# Reviewing a minibinder for a Streptomyces winged helix-turn-helix protein

This site asked a binder to cover nonpolar side chains while accommodating the charged and polar groups interspersed with them. It lay on the strands and loops of a winged helix-turn-helix domain-containing protein from Streptomyces, where valines, a phenylalanine and a leucine sat among arginines, a histidine and an aspartate.

Target sequence, possibly a single domain of the protein: MAVTEGPAREVDHGSATPVYVQIARFVIEDIESGKLPVGRRIPSESAMKGEFGVARDTARHAVDYLRTEGYVHTVPQRGTFVLDRSAAPKAE

Starting minibinder, 87 residues: MSKEQRRAMEEQFEFIKALAEKLKNGEELDEEDEGYLIAVIEYYGENYPEFKSVYRKYLKSGGSSSKYAKLAAEMYEAVRDFLERNQ

Computed backbone of the complex, before any changes:
């Protein structure tokens, strides 16, 4: 039995998909699966940097992507929180 | 509004109801729960006119935790009213 309770997720620097998009997609997977339920604070940029071994700017890009796509909302000095994307106002 | 969007909105605001119940029972919200309540009030207050009143009351509260039970309850009521009008 070589499998643990879930494989660690790693970014693929050789992929055509930008690393910040890969990180954002891991977070989206957690949101959609319920690991990060609506209302939960997502990992900080610093935590993402440590978890994925990426530059701070890359982690920031991932959060910006999540925010732009409507998955999260940032409250200054309190963190970035999961919102239900399907509850957001429809884009025109 | 789609049935899927409506259901998601209802689920999202059940968390707000739970926070209001915590506060009615005398429990304090930790920083994460407070941040979430603020995030939801700000997001919907900025994007839906129906929630501007709750957002203004939040600003007027000055962030006092003694006001969060009332704000959470009013947010939940605003969601219910909004969903009933937009069936």
């Amino acid at each position: 039995m070589a499998v643990t309770e879930g494989p660690a997720r790693e970014v693929d620097h050789g992929s055509a998909t930008p690393v910040y998009v890969q990180i954002a997609r891991f977070v989206i997977e957690d949101i959609e699966s319920g690991k990060l339920p609506v209302g939960r604070r997502i990992p900080s940029e610093s935590a993402m940097k440590g978890e994925f071994g990426v530059a701070r700017d890359t982690a920031r890009h991932a959060v910006d992507y999540l925010r732009t796509e409507g998955y999260v909302h940032t409250v200054p000095q309190r963190g970035t929180f999961v919102l239900d994307r399907s509850a957001a106002p429809k884009a025109e | 509004m789609s049935k899927e969007q409506r259901r998601a909105m209802e689920e999202q605001f059940e968390f707000i109801k739970a926070l209001a119940e915590k506060l009615k029972n005398g429990e304090e919200l930790d920083e994460e729960d407070e941040g979430y309540l603020i995030a939801v009030i700000e997001y919907y207050g900025e994007n839906y006119p129906e929630f501007k009143s709750v957002y203004r009351k939040y600003l007027k509260s000055g962030g006092s935790s003694s006001k969060y039970a009332k704000l959470a309850a009013e947010m939940y009521e605003a969601v219910r009213d909004f969903l009933e009008r937009n069936q």

Binder helix 2 initially ran across target V38, G39, H73, V75, F81 and L83, with its E32 and E34 paired to target R40 and R78. Helix 1 met the target loop around D84. Each design was compared with the template, meaning the best design up to that point. All structures and binding effects here were computed, and experiments would be needed to confirm them.

## E11R

With E11R in helix 1, the binder was predicted to bind more tightly than the starting design. The original glutamate had placed a negative charge close to target D84, whereas arginine formed a salt bridge with it. Turning repulsion into attraction probably explained the gain, although binder E31 also acquired a salt bridge with target R41. This design became the template.

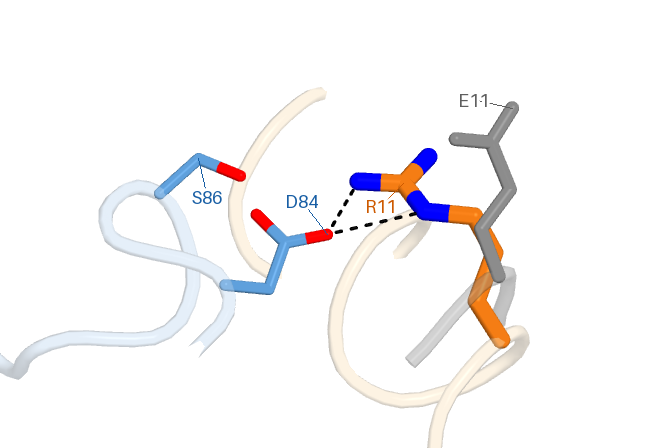
E11R is shown beside target D84 and S86, with the old side chain in gray, the new one in orange and target residues in blue. Only one of the repeated predictions is pictured each time, with dashes for its possible hydrogen bonds; the text follows the consensus of the predictions, so the two can differ.

## E32W+Y36W

The helix 2 pair E32W+Y36W was predicted to be severely damaging and was not kept. Binder E32 had made a salt bridge with target R40 and a hydrogen bond to the R41 backbone, while Y36 rested against target V38, G39 and F81. The variant could not be placed reliably on the target. Lost charge pairing and excess bulk were both plausible causes.

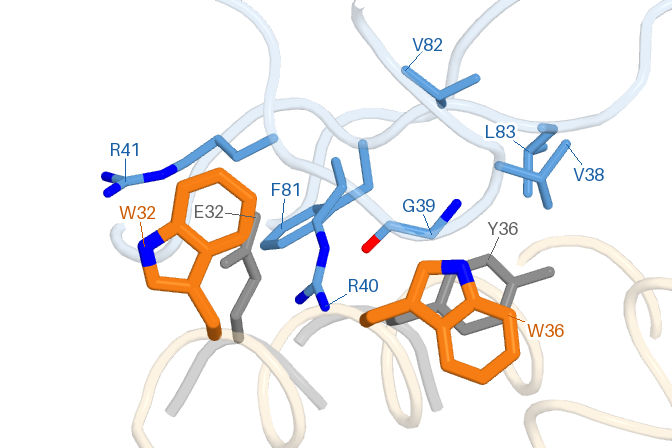
E32W+Y36W is shown with target V38, G39, R40, R41 and F81 to L83.

## F15V+Y36F

Combining F15V in helix 1 with Y36F in helix 2 gave a design predicted to bind much more tightly. Binder F15 had lacked any consistent target contact, but valine settled against target V38. F36 retained the tyrosine's contacts and added target L83, which binder Q12 and V40 now met too.

Removing the hydroxyl may have suited the ring to this nonpolar patch, and the smaller residue at 15 may have let helix 1 sit better. Neither edit was tested alone, so they shared the credit. Both entered the template.

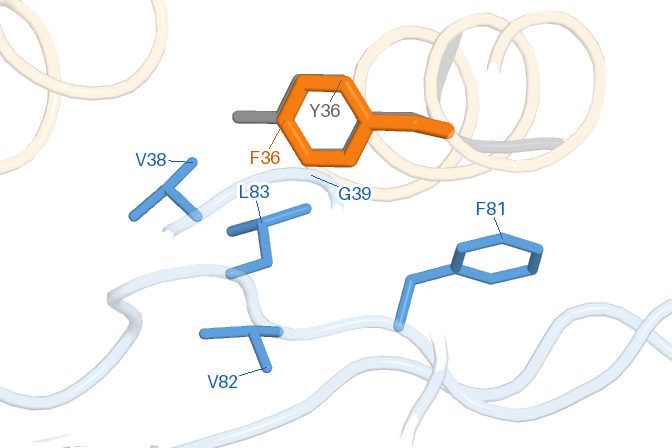
Y36F is shown among target V38, G39, F81, V82 and L83.

## E4R+V79M

E4R+V79M was predicted to be advantageous, and both edits were carried forward. In helix 1, E4 had only grazed target A87, and arginine made similarly light contact with S86 to A88. Binder position 79, in helix 4, had no lasting target contact as either residue.

Elsewhere, binder R11 gained contact with target V38, while V40 and Y48 loosened from target L83 and P89. These shifts did not clearly explain the result. A more favorable charge near target D84 or better internal packing may have contributed.

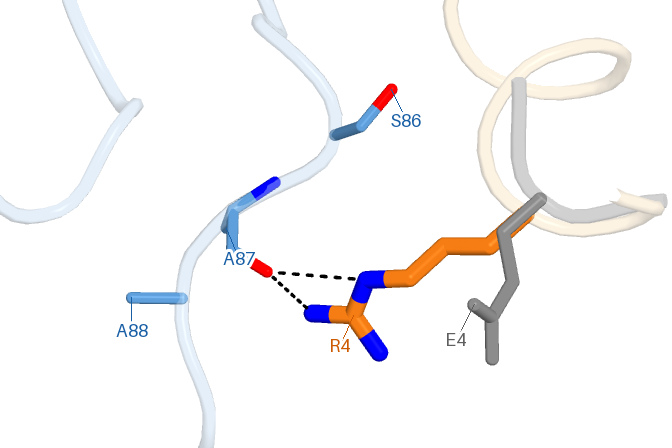
E4R is shown alongside target S86, A87 and A88.

## E32K+F36D

A design carrying E32K+F36D was predicted to bind far more weakly, so the template stood. No dependable bound arrangement emerged. Lysine would have put a positive charge where binder E32 had paired with target R40, and aspartate would have put a carboxylate where F36 had covered target V38, F81 and L83. Either repulsion or the cost of burying a charge could have accounted for the loss.

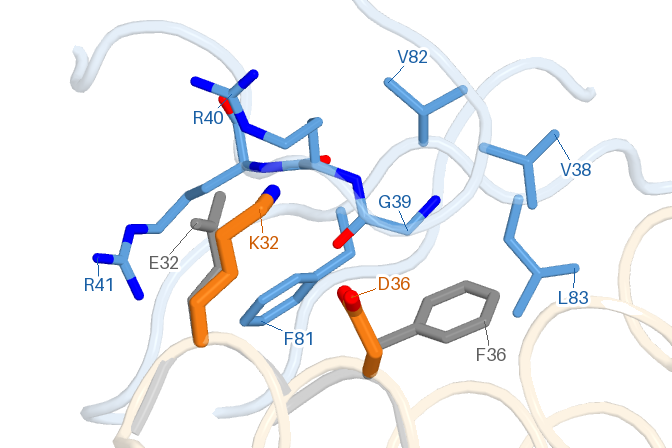
E32K+F36D is overlaid on the template's pose, with target V38 to R41 and F81 to L83.

## R4W+A8Y

Two aromatic edits in helix 1, R4W+A8Y, were predicted to be highly damaging and were dropped. Binder R4 had merely brushed the target loop, but A8 had sat directly against target D84. The variant's position was uncertain. A tyrosine may not have fitted in the space of a methyl group, though the tryptophan's part could not be separated out.

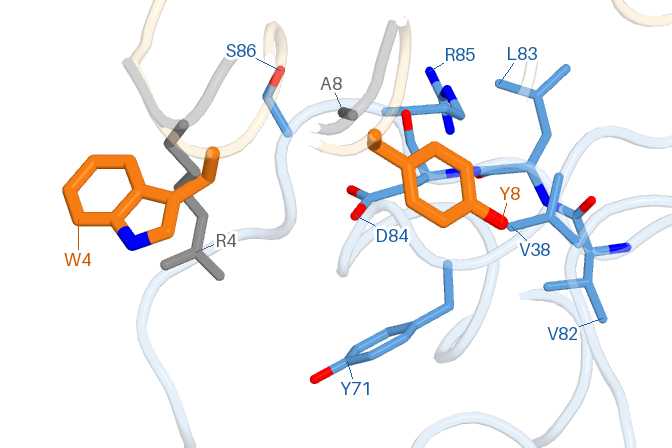
R4W+A8Y is superimposed on the template's pose near target V38, Y71 and V82 to S86.

## A8T

On its own, A8T was predicted to make the binder bind much more weakly, and alanine stayed. Threonine only skimmed target L83 and D84, losing alanine's close fit against D84. One turn along the helix, binder Q12 lost contact with target V38 and D84, and its hydrogen bond moved from the D84 backbone to that of L83. This suggested that even a modest branched side chain disturbed the seating of helix 1.

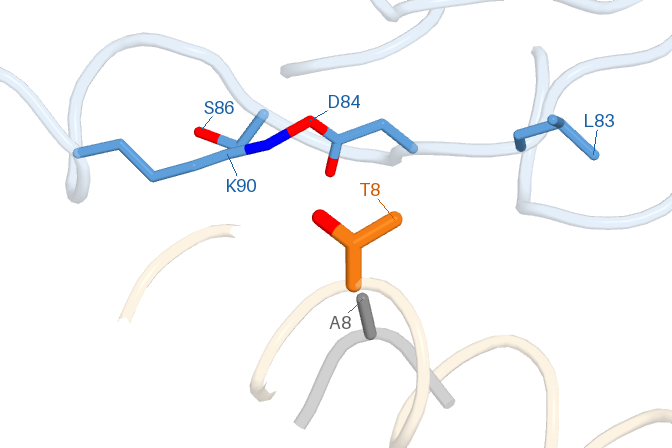
A8T is shown with target L83, D84, S86 and K90.

## Q12K

The helix 1 edit Q12K was predicted to be strongly damaging and was set aside. Glutamine had nestled among target V38, L83 and D84, hydrogen bonding to the D84 backbone. With lysine, no convincing complex was obtained. Despite the acidic neighbor, a longer, charged side chain may have been hard to accommodate in this partly nonpolar space.

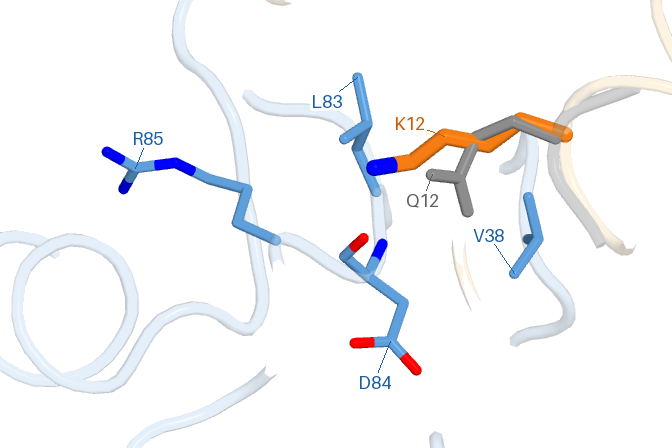
Q12K is laid over the template's pose beside target V38, L83, D84 and R85.

## V15I+V40E

With V15I in helix 1 and V40E in helix 2, the design was predicted to bind far more weakly, and neither edit was retained. Binder V15 had leaned on target V38, while V40 lay just within reach of target L83. The new contacts could not be established. Glutamate may have brought charge too near the nonpolar patch, or isoleucine may have crowded it.

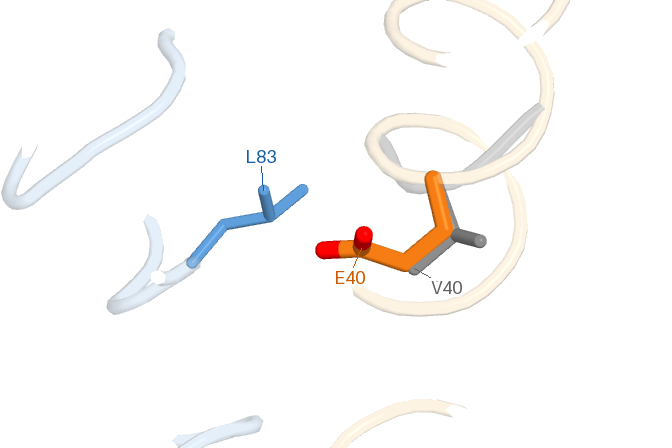
V40E is shown on the template's pose next to target L83.

## Q12W

Q12W was predicted to be very damaging, leaving the template unchanged. Tryptophan still met target V38 and L83 and reached R85, but glutamine's contacts with D84 disappeared. Binder A8 also came away from D84, and R11 lost both its salt bridge there and its contact with target V38. The large ring appeared to find room at its neighbors' expense.

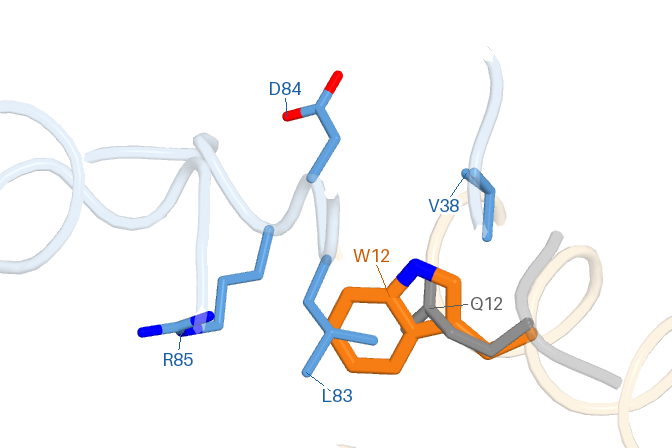
Q12W is shown among target V38, L83, D84 and R85.

## F36W+A39N

Enlarging two helix 2 residues through F36W+A39N produced a design predicted to bind much more weakly, and it went no further. Binder F36 had covered target V38, G39, F81 and L83, with A39 against target H73. No trustworthy placement was found for the variant. Crowding on this closely fitted face was a reasonable inference, but could not be assigned to either edit.

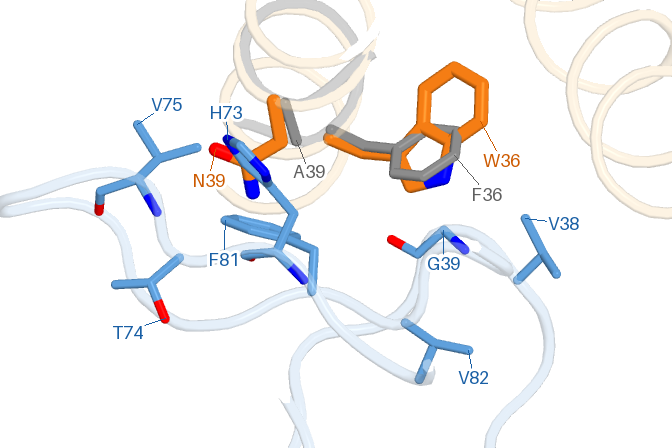
F36W+A39N is overlaid on the template's pose, with target V38, G39, H73 to V75, F81 and V82.

## E42K

The charge reversal E42K in helix 2 was predicted to be severely damaging and was rejected. Lysine, like glutamate, hydrogen bonded to target H73, and it also lay against that residue. However, binder R11, Q12 and V15 all lost contact with target V38. The local contacts did not explain the penalty, which may have reflected a shift of the binder or an unfavorable charge near an arginine-rich surface.

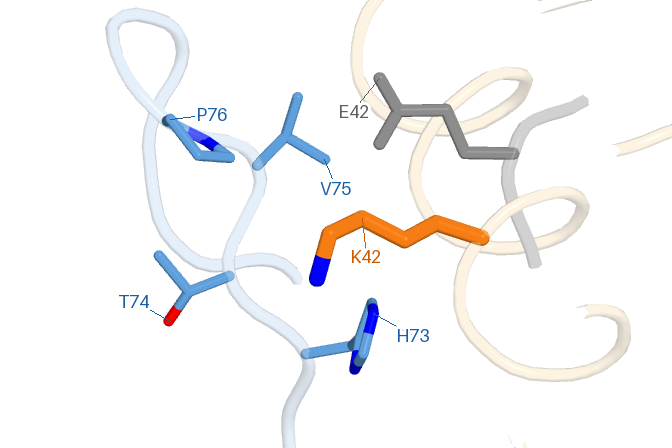
E42K is shown with target H73, T74, V75 and P76.

## A39S+E42Q

After the helix 2 edits A39S+E42Q, the binder was predicted to bind far more weakly, so both were discarded. Serine kept alanine's contact with target H73 and added F81, while glutamine preserved a hydrogen bond to H73. In helix 1, Q12 left target V38 and D84 and bonded to the L83 backbone. Burying a hydroxyl at 39 or removing the negative charge at 42 may have been costly. The latter would also fit E42K.

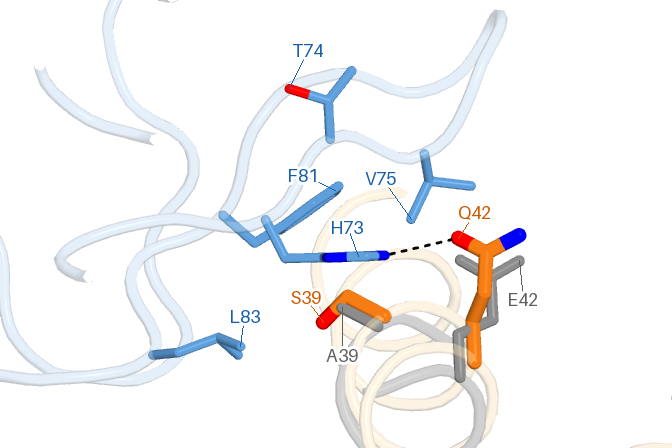
A39S+E42Q is shown beside target H73, T74, V75, F81 and L83.

## F36I

F36I was predicted to be highly damaging, and phenylalanine remained. Isoleucine still touched target G39 and F81 but no longer reached V38 or L83, and binder R11 also lost V38. Nonpolar character alone thus seemed insufficient at this position. The flat phenyl ring probably spanned the patch in a way the shorter, branched chain could not.

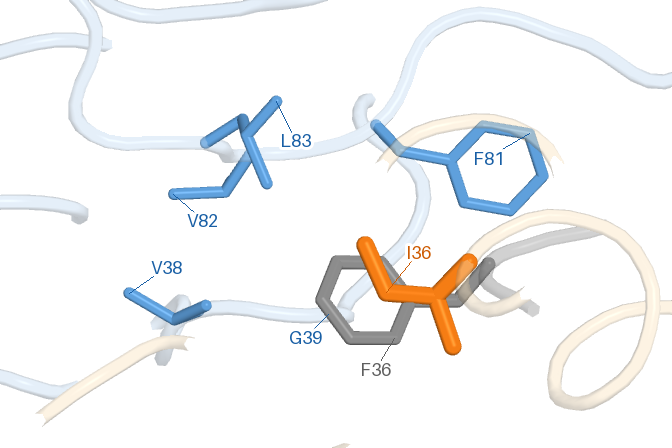
F36I is shown among target V38, G39, F81, V82 and L83.

## A8M+E46Y

The A8M+E46Y design was predicted to bind much more weakly and did not replace the template. Binder A8 had fitted against target D84, whereas E46 in helix 2 had scarcely reached target H73. The modelled complex was too uncertain to show new contacts. Crowding at position 8 would agree with the threonine and tyrosine variants there, although E46Y could also have contributed.

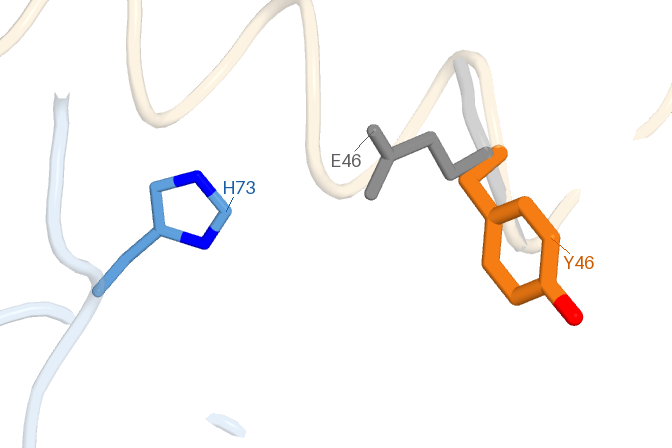
E46Y is superimposed on the template's pose near target H73.

## Q12S

Shortening a helix 1 side chain with Q12S was predicted to be tolerated, with binding about unchanged, and the template kept glutamine. Serine made only glancing contact with target V38 and L83 and gave up the hydrogen bond to the D84 backbone. Binder R11 took up a bond to that backbone in place of its salt bridge, and A8 moved from target D84 to R85. This rearrangement may have compensated, suggesting that position 12 could shrink more readily than it could grow.

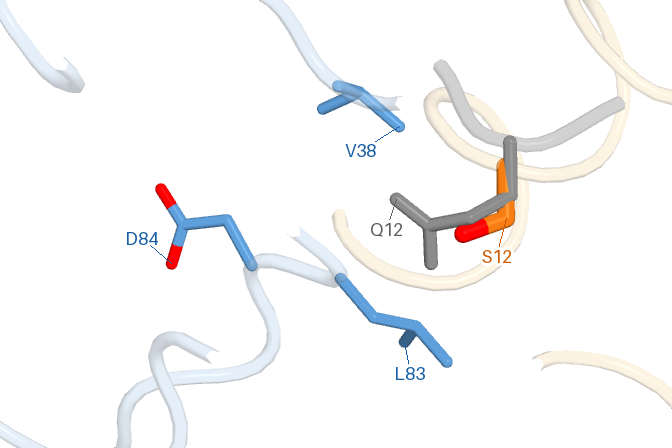
Q12S is shown with target V38, L83 and D84.

## The resulting design and the target's preferences

The best design overall carried E4R+E11R+F15V+Y36F+V79M. It was predicted to bind much more tightly than the start, and its interface was modelled with confidence.

Final sequence: MSKRQRRAMERQFEVIKALAEKLKNGEELDEEDEGFLIAVIEYYGENYPEFKSVYRKYLKSGGSSSKYAKLAAEMYEAMRDFLERNQ

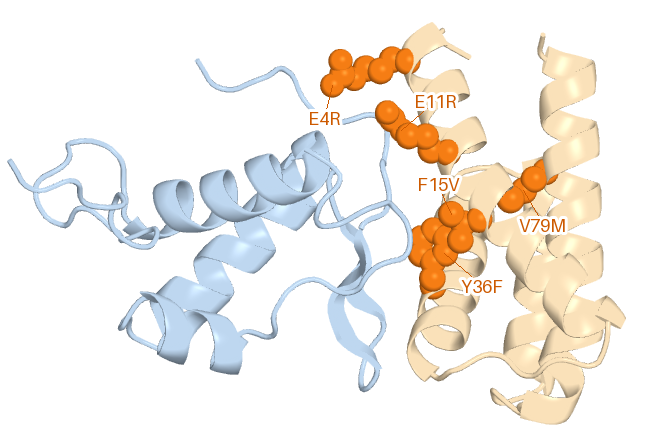
The whole final complex is shown with the target in pale blue, the binder in pale orange and side chains that differ from the start as orange spheres.

The predictions favored a closely fitted nonpolar center, with phenylalanine at binder position 36 spanning target V38, G39, F81 and L83. Around it, binder V15 met target V38, I38 met V75 and R78, and Y43 met L83 and R85, though 38 and 43 were never varied. Along the target's D84 loop, the preferred binder residues were alanine at 8, arginine at 11, and glutamine or the smaller serine at 12.

On helix 2, the favored design paired acidic E31, E32 and E34 with target R41, R40 and R78, respectively, and set A39 and E42 against target H73. Of these, only E42 was tested alone, and glutamate was strongly preferred to lysine.

The predictions argued against an acid at 11, anything larger than alanine at 8, lysine or tryptophan at 12, and isoleucine at 36. On the less direct evidence of paired edits, they also disfavored removing the acid at 32, placing tryptophan or aspartate at 36, and adding polarity at 39 or charge at 40.